# Designing a minibinder for a Christiangramia STAS domain-containing protein

Target, a STAS domain-containing protein from Christiangramia: MSLNIYENEGVFELHGKVSSYNAEQVKKYFEIMLKMKSRVIINLTLLDNMDVSGVYAFYELLLHATAEGKYLTFKGANNPSLQVAFLNSGCNLFEFNYFQLSA

Starting binder: DSEEDDELFIAASFREYQRRNGHINFDGEFLAFLEELIEIMRRHDPDDEVIDILEELYEAVREFNA

Structure prediction before any mutation:
């Protein structure tokens, strides 16, 4: 399953699937975006599927952004396609958004 | 400084690529874009650490499409 990323002024809308197949590419792509931008918003509202590998990749991105003094936030908390992945990983990405607001 | 100039160049390159293609997909056209960008960066500022990150993305996309 392919992944398409649409960017508009620092907001990145993801369509398709983030899985073990492409999680590393996703992480590396956004590491580059975070190097070029101080604020990155990843909009998962329309993402069709994500697995544990995808959750961990985004969590590692959050750690990277924090270490670099960058802002990384996620949209799409109500997307039902994400809930199984959050349960299986033990990690809900949206619980970390508020750490970015204080900077 | 030269790192800020490199970041601006890379950002403009990605913006133009997305403008032409409408989106980013980790496919052969994106792979070719990365290869050209890395080659330009190697000639322009070979010591910039961003090249390593670009090469890591290139290798990950290449392996995915292999």

All structures and binding effects described here were predicted by computation, and none was measured.

## The binder's first two helices and the loop between them

The first design put leucine in place of Phe14, in the binder's first helix, and was predicted to bind about as well as its parent, the starting binder. The phenylalanine had rested against the target's Tyr29, Ile32 and Met33, whereas the smaller leucine reached only Met33. Elsewhere, binder Glu7 came to lie against target Met36, and binder Phe26 against target Ile5. These additions may have offset the lost packing. The edit was not retained.

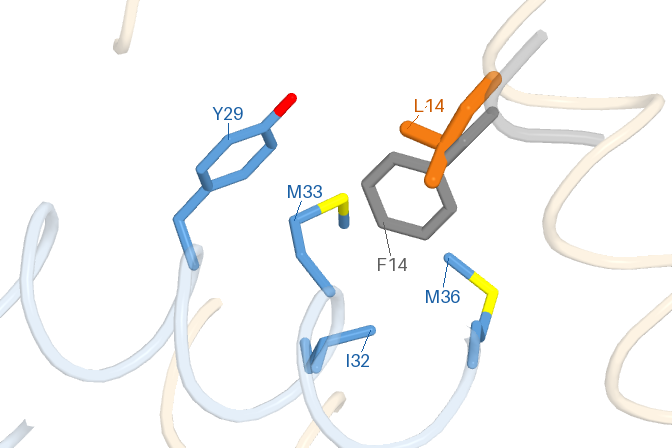
Leucine (orange, new) in place of binder Phe14 (gray, old), with target residues Tyr29, Ile32, Met33 and Met36 in blue. In every panel, a dashed line is a polar contact in that particular model; the text goes by what most predictions agree on, which may be fewer bonds.

The next design combined threonine in place of Gln18, in the first helix, with tyrosine in place of Ile24, in the following loop. The predicted effect on binding was a severe impairment. In the parent, Gln18 had packed against target Glu7 and hydrogen-bonded to its backbone. Ile24 had formed a backbone-to-backbone hydrogen bond with target Ile5 while touching Tyr29. Together they tied the binder to a strand of the target.

The variant could not be placed reliably on the target, so its contacts were unknown. Threonine might have been too short to reach the strand, or tyrosine too bulky to fit beside it, but the pair could not separate these possibilities. Both edits were dropped.

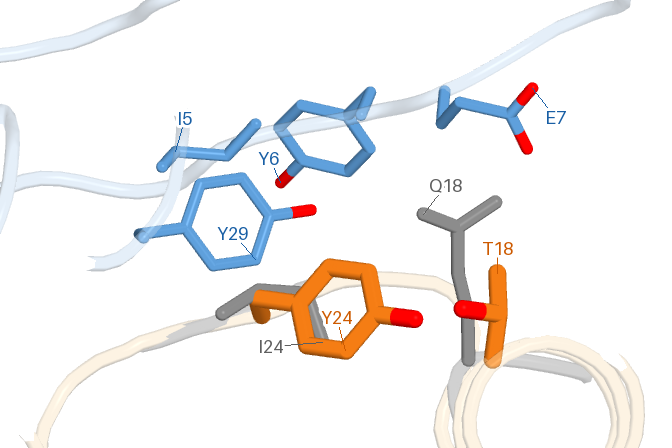
Threonine in place of binder Gln18 and tyrosine in place of Ile24, with target Ile5, Tyr6, Glu7 and Tyr29.

Glutamine in place of Phe30, in the binder's second helix, was computed to be a strongly affinity-reducing change. Phe30 had only grazed target Tyr29, yet without it no dependable arrangement of the complex emerged. So slight a contact did not explain the loss. Possibly the ring supported the binder's own hydrophobic core, a job for which a polar amide is poorly suited. Phe30 stayed.

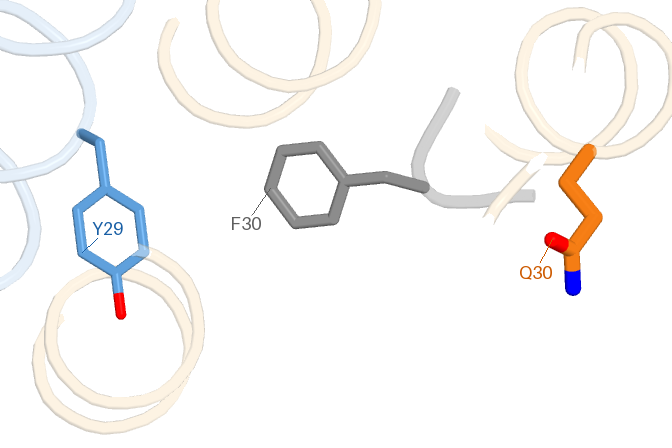
Glutamine in place of binder Phe30, overlaid on the parent's pose, with target Tyr29.

Alanine in place of His23, in the binder's loop, produced tighter predicted binding than the parent. Histidine had lain against Asn4 and Tyr6 of the target strand, and alanine kept only the contact with Asn4. Next door, binder Ile24 began to pack against target Ile5, while binder Asn25 lost its hydrogen bond to the backbone of target Leu3. A plausible reading was that removing the ring let the loop settle more comfortably along the strand, and that this outweighed the contacts given up. This design became the parent.

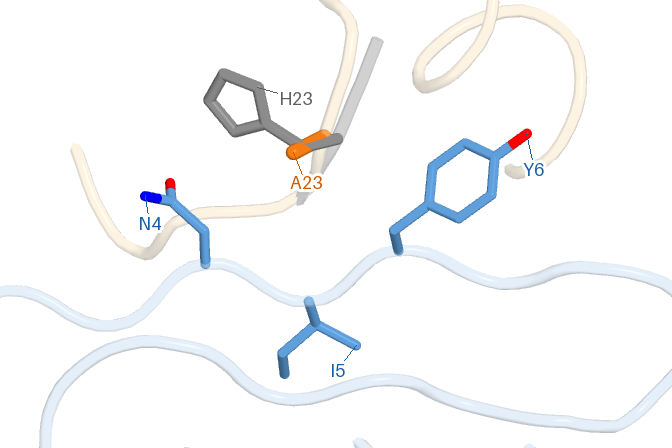
Alanine in place of binder His23, with target Asn4, Ile5 and Tyr6.

## The ends of the interface and the face around target Tyr29

Lysine in place of the binder's Glu7, in the first helix, was then paired with glutamine in place of Phe64, near the end of the third. The modelled result was a probable improvement in binding. Lys7 packed against target Met36 as the glutamate had done, which suited a side chain whose long stem is hydrocarbon. Phe64 had touched target Met1, Tyr21 and Gln25, and Gln64 touched only Tyr21.

The contacts therefore offered no clear reason for the gain. Lysine might have eased repulsion within this very acidic binder, and glutamine might have suited a partly exposed site, but neither edit was tested alone. Both were carried forward with Ala23 as the new parent.

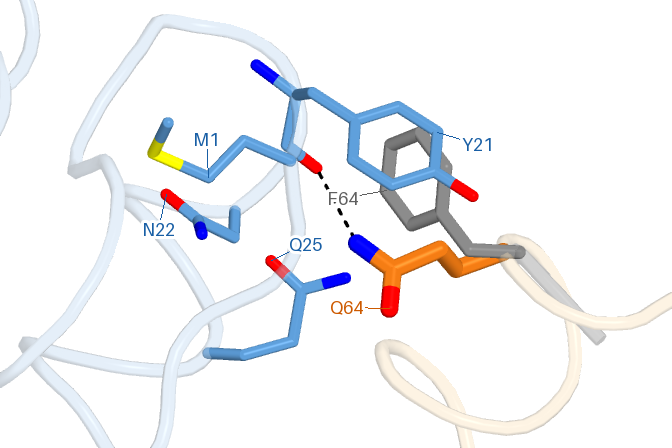
Glutamine in place of binder Phe64, with target Met1, Tyr21, Asn22 and Gln25.

Phenylalanine in place of Leu57 together with glutamate in place of Val61, both in the third helix, made a variant with lower predicted affinity. Leu57 had sat among Gln25, Lys28, Tyr29 and Ile32 of the target helix, and phenylalanine met the same residues. Val61 had only brushed target Gln25, whereas glutamate packed against it and formed a hydrogen bond. Binder Gln64 also reached Gln25, and binder Phe26 reached target Ile5.

However, binder Ala60 lost both its packing and its backbone hydrogen bond with Gln25. The larger side chains may have disturbed the seating of the helix, although the responsibility could not be assigned to either. The parent was kept.

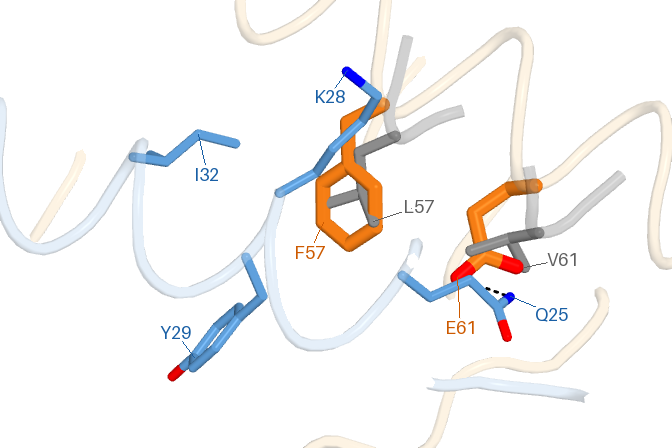
Phenylalanine in place of binder Leu57 and glutamate in place of Val61, with target Gln25, Lys28, Tyr29 and Ile32.

Leucine in place of Phe26, in the binder's loop, gave looser binding than the parent in the prediction. The phenylalanine had spanned target Gln25, Val26 and Tyr29. Leucine kept Gln25 and Val26 but fell short of Tyr29, and the adjacent binder Asn25 lost its hydrogen bond to target Asn4. Binder Val61 packed more closely on Gln25, apparently without making up the difference. The comparison suggested that this site needed the reach of an aromatic ring as well as hydrophobicity, and Phe26 remained.

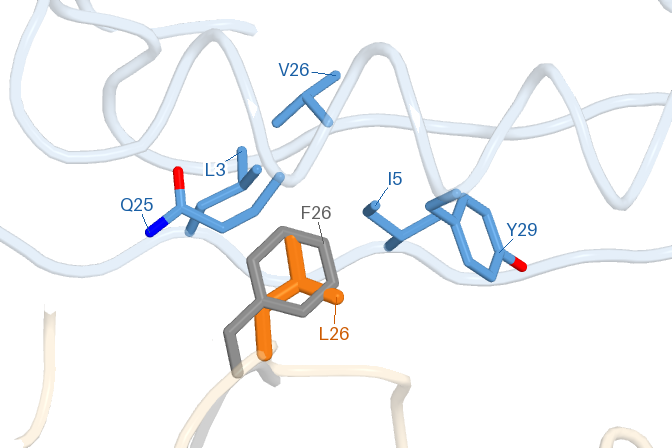
Leucine in place of binder Phe26, with target Leu3, Ile5, Gln25, Val26 and Tyr29.

## Acidic residues of the third helix

Glutamine in place of Glu56, combined with aspartate in place of Glu63, made probably no difference to computed binding. Glu56 had packed against target Lys28 and formed a salt bridge with it. Glutamine preserved the packing and replaced the salt bridge with a hydrogen bond. Binder position 63 made no lasting contact with the target as either acid. Neither edit was adopted.

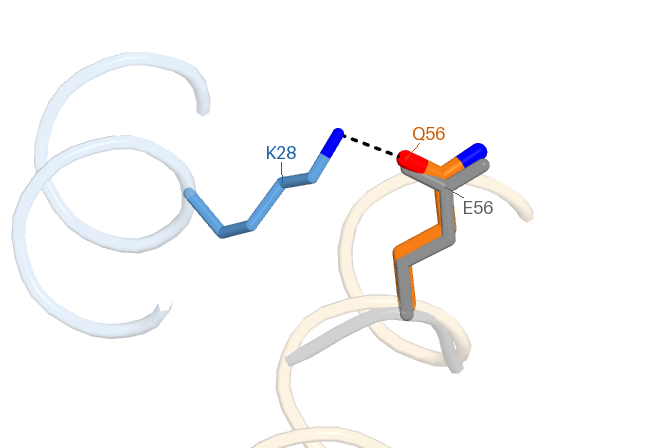
Glutamine in place of binder Glu56, with target Lys28.

Tested alone, glutamine in place of Glu56 was an affinity-neutral change in the model. It again lay against target Lys28 and hydrogen-bonded to it, which indicated that the previous result had not concealed two large opposing effects. A salt bridge exposed to water often gains little over a neutral hydrogen bond, and that may have been the case here. The parent retained Glu56.

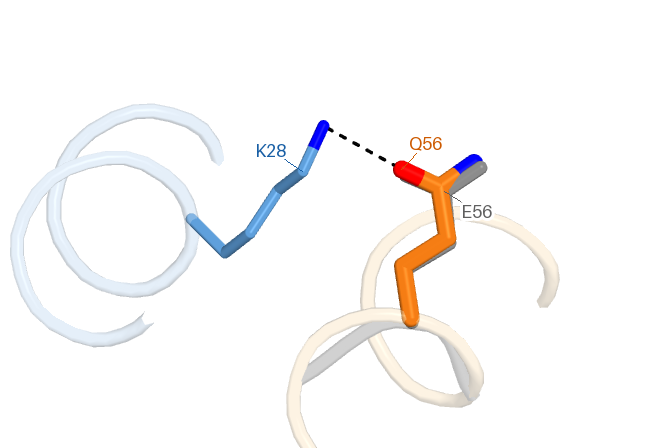
Glutamine in place of binder Glu56 as a single edit, with target Lys28.

Alanine in place of Glu49, earlier in the same helix, produced predicted binding equivalent to the parent's. The glutamate had made only marginal contact with target Lys35, and alanine had no persistent contact at all. Despite their opposite charges, Glu49 and Lys35 seemed to have contributed little as a pair. The edit was set aside.

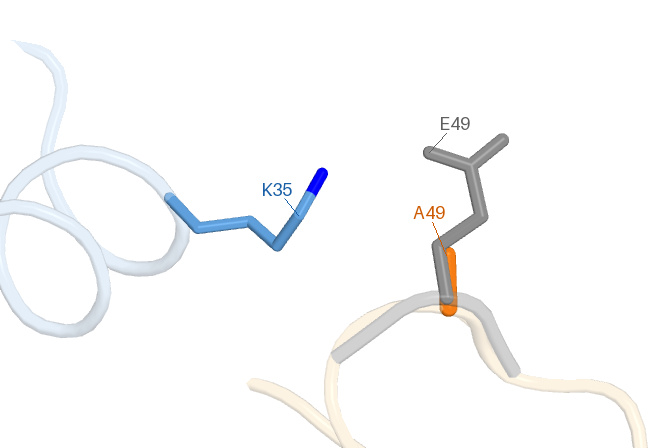
Alanine in place of binder Glu49, with target Lys35.

## The strand edge, the helix face and the periphery

Leucine in place of Ile24, in the loop, was combined with arginine in place of Gln64, in the third helix. The prediction was a probable impairment of binding. Locally, little was lost. Leu24 kept the backbone hydrogen bond with target Ile5 and the packing against Ile5 and Tyr29. Arg64 still lay against target Tyr21 and added a hydrogen bond involving the backbone, while binder Val61 closed on target Gln25.

The losses appeared at binder Gln18, which left target Tyr6 and Glu7 and moved its hydrogen bond from the backbone of Glu7 to that of Ile5. Leucine branches farther from the backbone than isoleucine and might have altered the fit along the strand, but an effect of the arginine could not be excluded. Both edits were discarded.

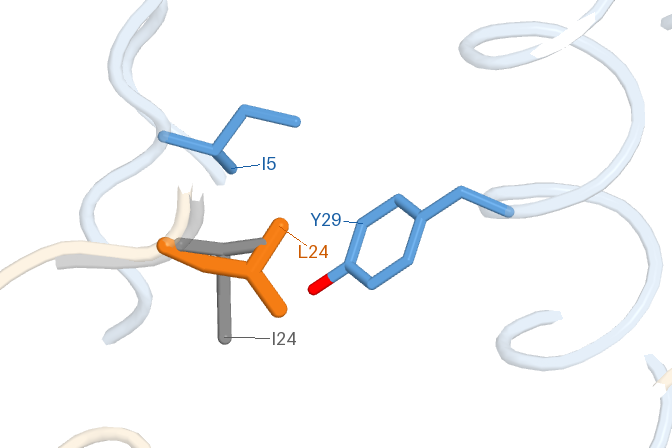
Leucine in place of binder Ile24, with target Ile5 and Tyr29.

Tyrosine in place of Leu57, in the third helix, was predicted to reduce affinity sharply. Like leucine, it touched target Gln25, Lys28, Tyr29 and Ile32. Contacts even appeared elsewhere, between binder Asn25 and target Asn4, binder Phe26 and target Ile5, and binder Gln64 and target Gln25. The contacts alone thus did not account for the decline.

Both designs with a ring at position 57 had fared worse than the parent, although the phenylalanine had come with another edit. The likely inference was that this site fitted leucine closely, with tyrosine perhaps paying further for a hydroxyl group in a largely nonpolar space. Leu57 was kept.

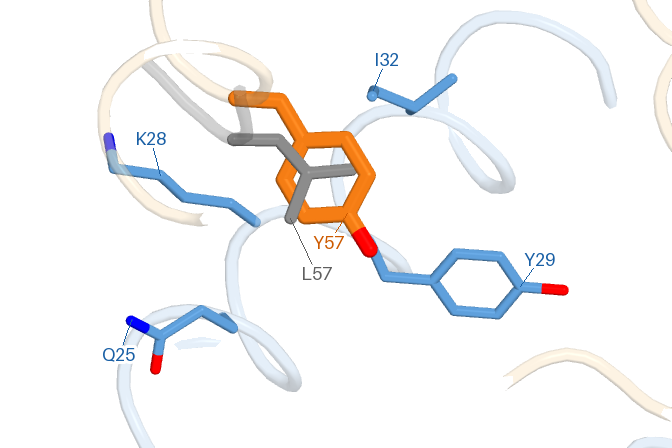
Tyrosine in place of binder Leu57, with target Gln25, Lys28, Tyr29 and Ile32.

Histidine in place of Asn21, in the first helix, together with glutamate in place of Asp52, in the third, left expected binding about the same as the parent's. Neither position engaged the target consistently, before or after editing. Binder Phe26 picked up a contact with target Ile5, but that contact had also appeared in designs predicted to bind less well and was a poor guide to affinity. The parent was unchanged.

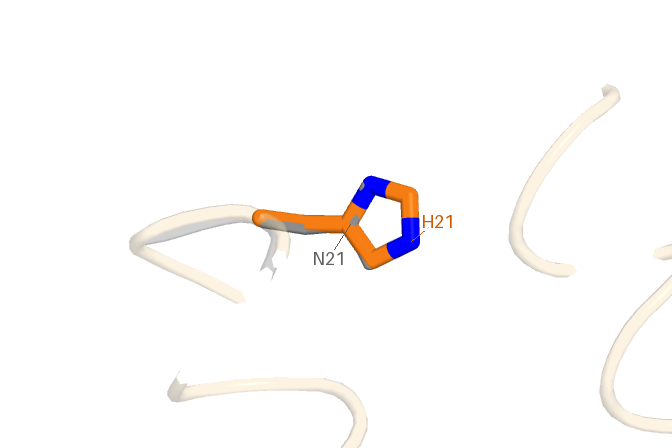
Histidine in place of binder Asn21, with no target residue near enough to be shown.

## Aliphatic residues of the third helix

Isoleucine in place of Val61 was, by prediction, probably neither a gain nor a loss for binding. The extra carbon turned a glancing touch on target Gln25 into steady packing, and binder Phe26 again reached target Ile5. A little more hydrocarbon against a polar side chain presumably buried too little nonpolar surface to matter. Val61 was retained.

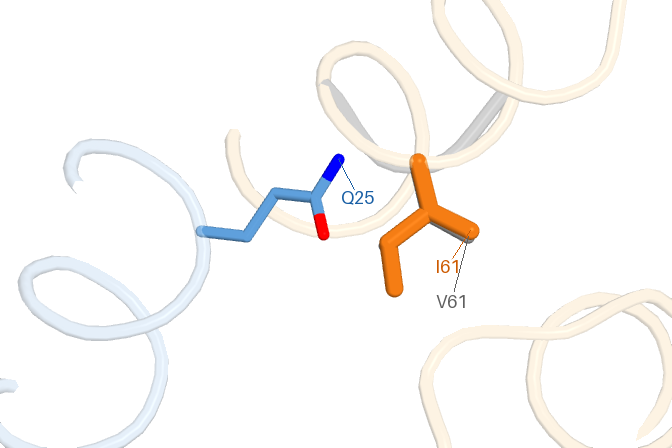
Isoleucine in place of binder Val61, with target Gln25.

Phenylalanine in place of Leu54 was an affinity-reducing change in the computed complex. Both side chains packed against target Ile32, so the ring found no new partner, and the only addition was a contact between binder Val61 and target Gln25. The contacts did not reveal the cause. The broad, rigid ring may have fitted less well against Ile32 or within the binder itself. The edit was not carried forward.

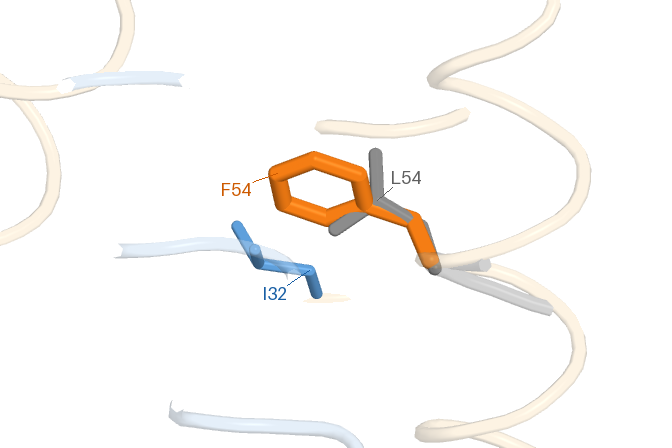
Phenylalanine in place of binder Leu54, with target Ile32.

Asparagine in place of Ala11, in the first helix, combined with lysine in place of Leu54, produced far looser predicted binding than the parent. Ala11 had lightly touched target Met36, and Leu54 had covered target Ile32. After the edits, the binder's position on the target was too uncertain for contacts to be read. Both edits brought polar groups to hydrophobic neighbors, and burying the lysine's charge could have been especially costly, but their shares were not separated. Both were rejected.

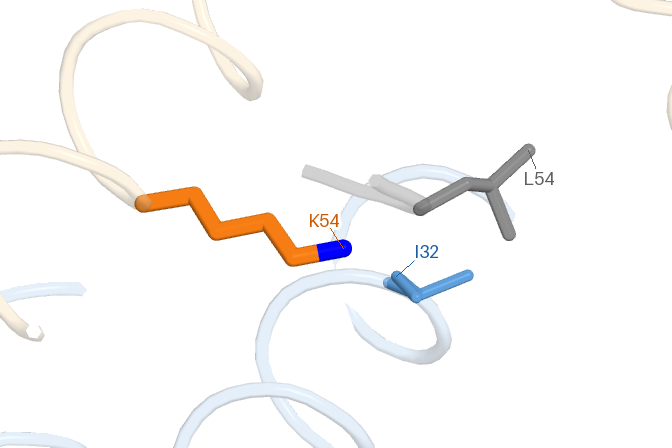
Lysine in place of binder Leu54, overlaid on the parent's pose, with target Ile32.

## The resulting complex

The best design carried lysine in place of Glu7, alanine in place of His23 and glutamine in place of Phe64. Its interface was modelled with confidence, and its predicted binding was far better than that of the starting binder.

Final binder: DSEEDDKLFIAASFREYQRRNGAINFDGEFLAFLEELIEIMRRHDPDDEVIDILEELYEAVREQNA

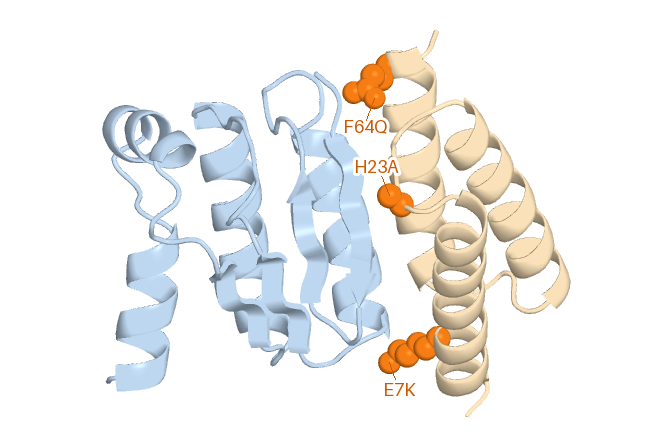
The final complex, with the target in pale blue, the binder in pale orange and the side chains that differ from the start as orange spheres.

## What the target wants from a binder

The predictions favored a binder that covered the target helix from Gln25 to Met36 with well-fitted hydrophobic side chains. Binder Leu57 lay among target Gln25, Lys28, Tyr29 and Ile32, and binder Leu54 covered Ile32. Both were best left as leucine. Binder position 26 preferred phenylalanine, which reached target Tyr29, whereas position 14 tolerated either phenylalanine or leucine. Phe30 appeared necessary despite its slight contact, perhaps for the binder's own fold.

Along the target strand from Asn4 to Glu7, the favored arrangement was a small alanine at binder position 23, with Gln18, Ile24 and Asn25 supplying hydrogen bonds. Gln18 and Ile24 were edited only in pairs, so their individual requirements remained less certain. Lys7 against target Met36 and Gln64 against target Tyr21 were likewise supported only together. Opposite target Lys28, either glutamate or glutamine served at binder position 56, and the modest edits tried at positions 21, 49, 52 and 63, along with isoleucine at 61, mattered little.

The predictions argued against aromatic rings at binder positions 54 and 57, a smaller side chain at 26, a polar one at 30, and polar residues at 11 and 54 together. They also gave little reason to add contacts for their own sake, since both improvements came with fewer contacts at the edited positions.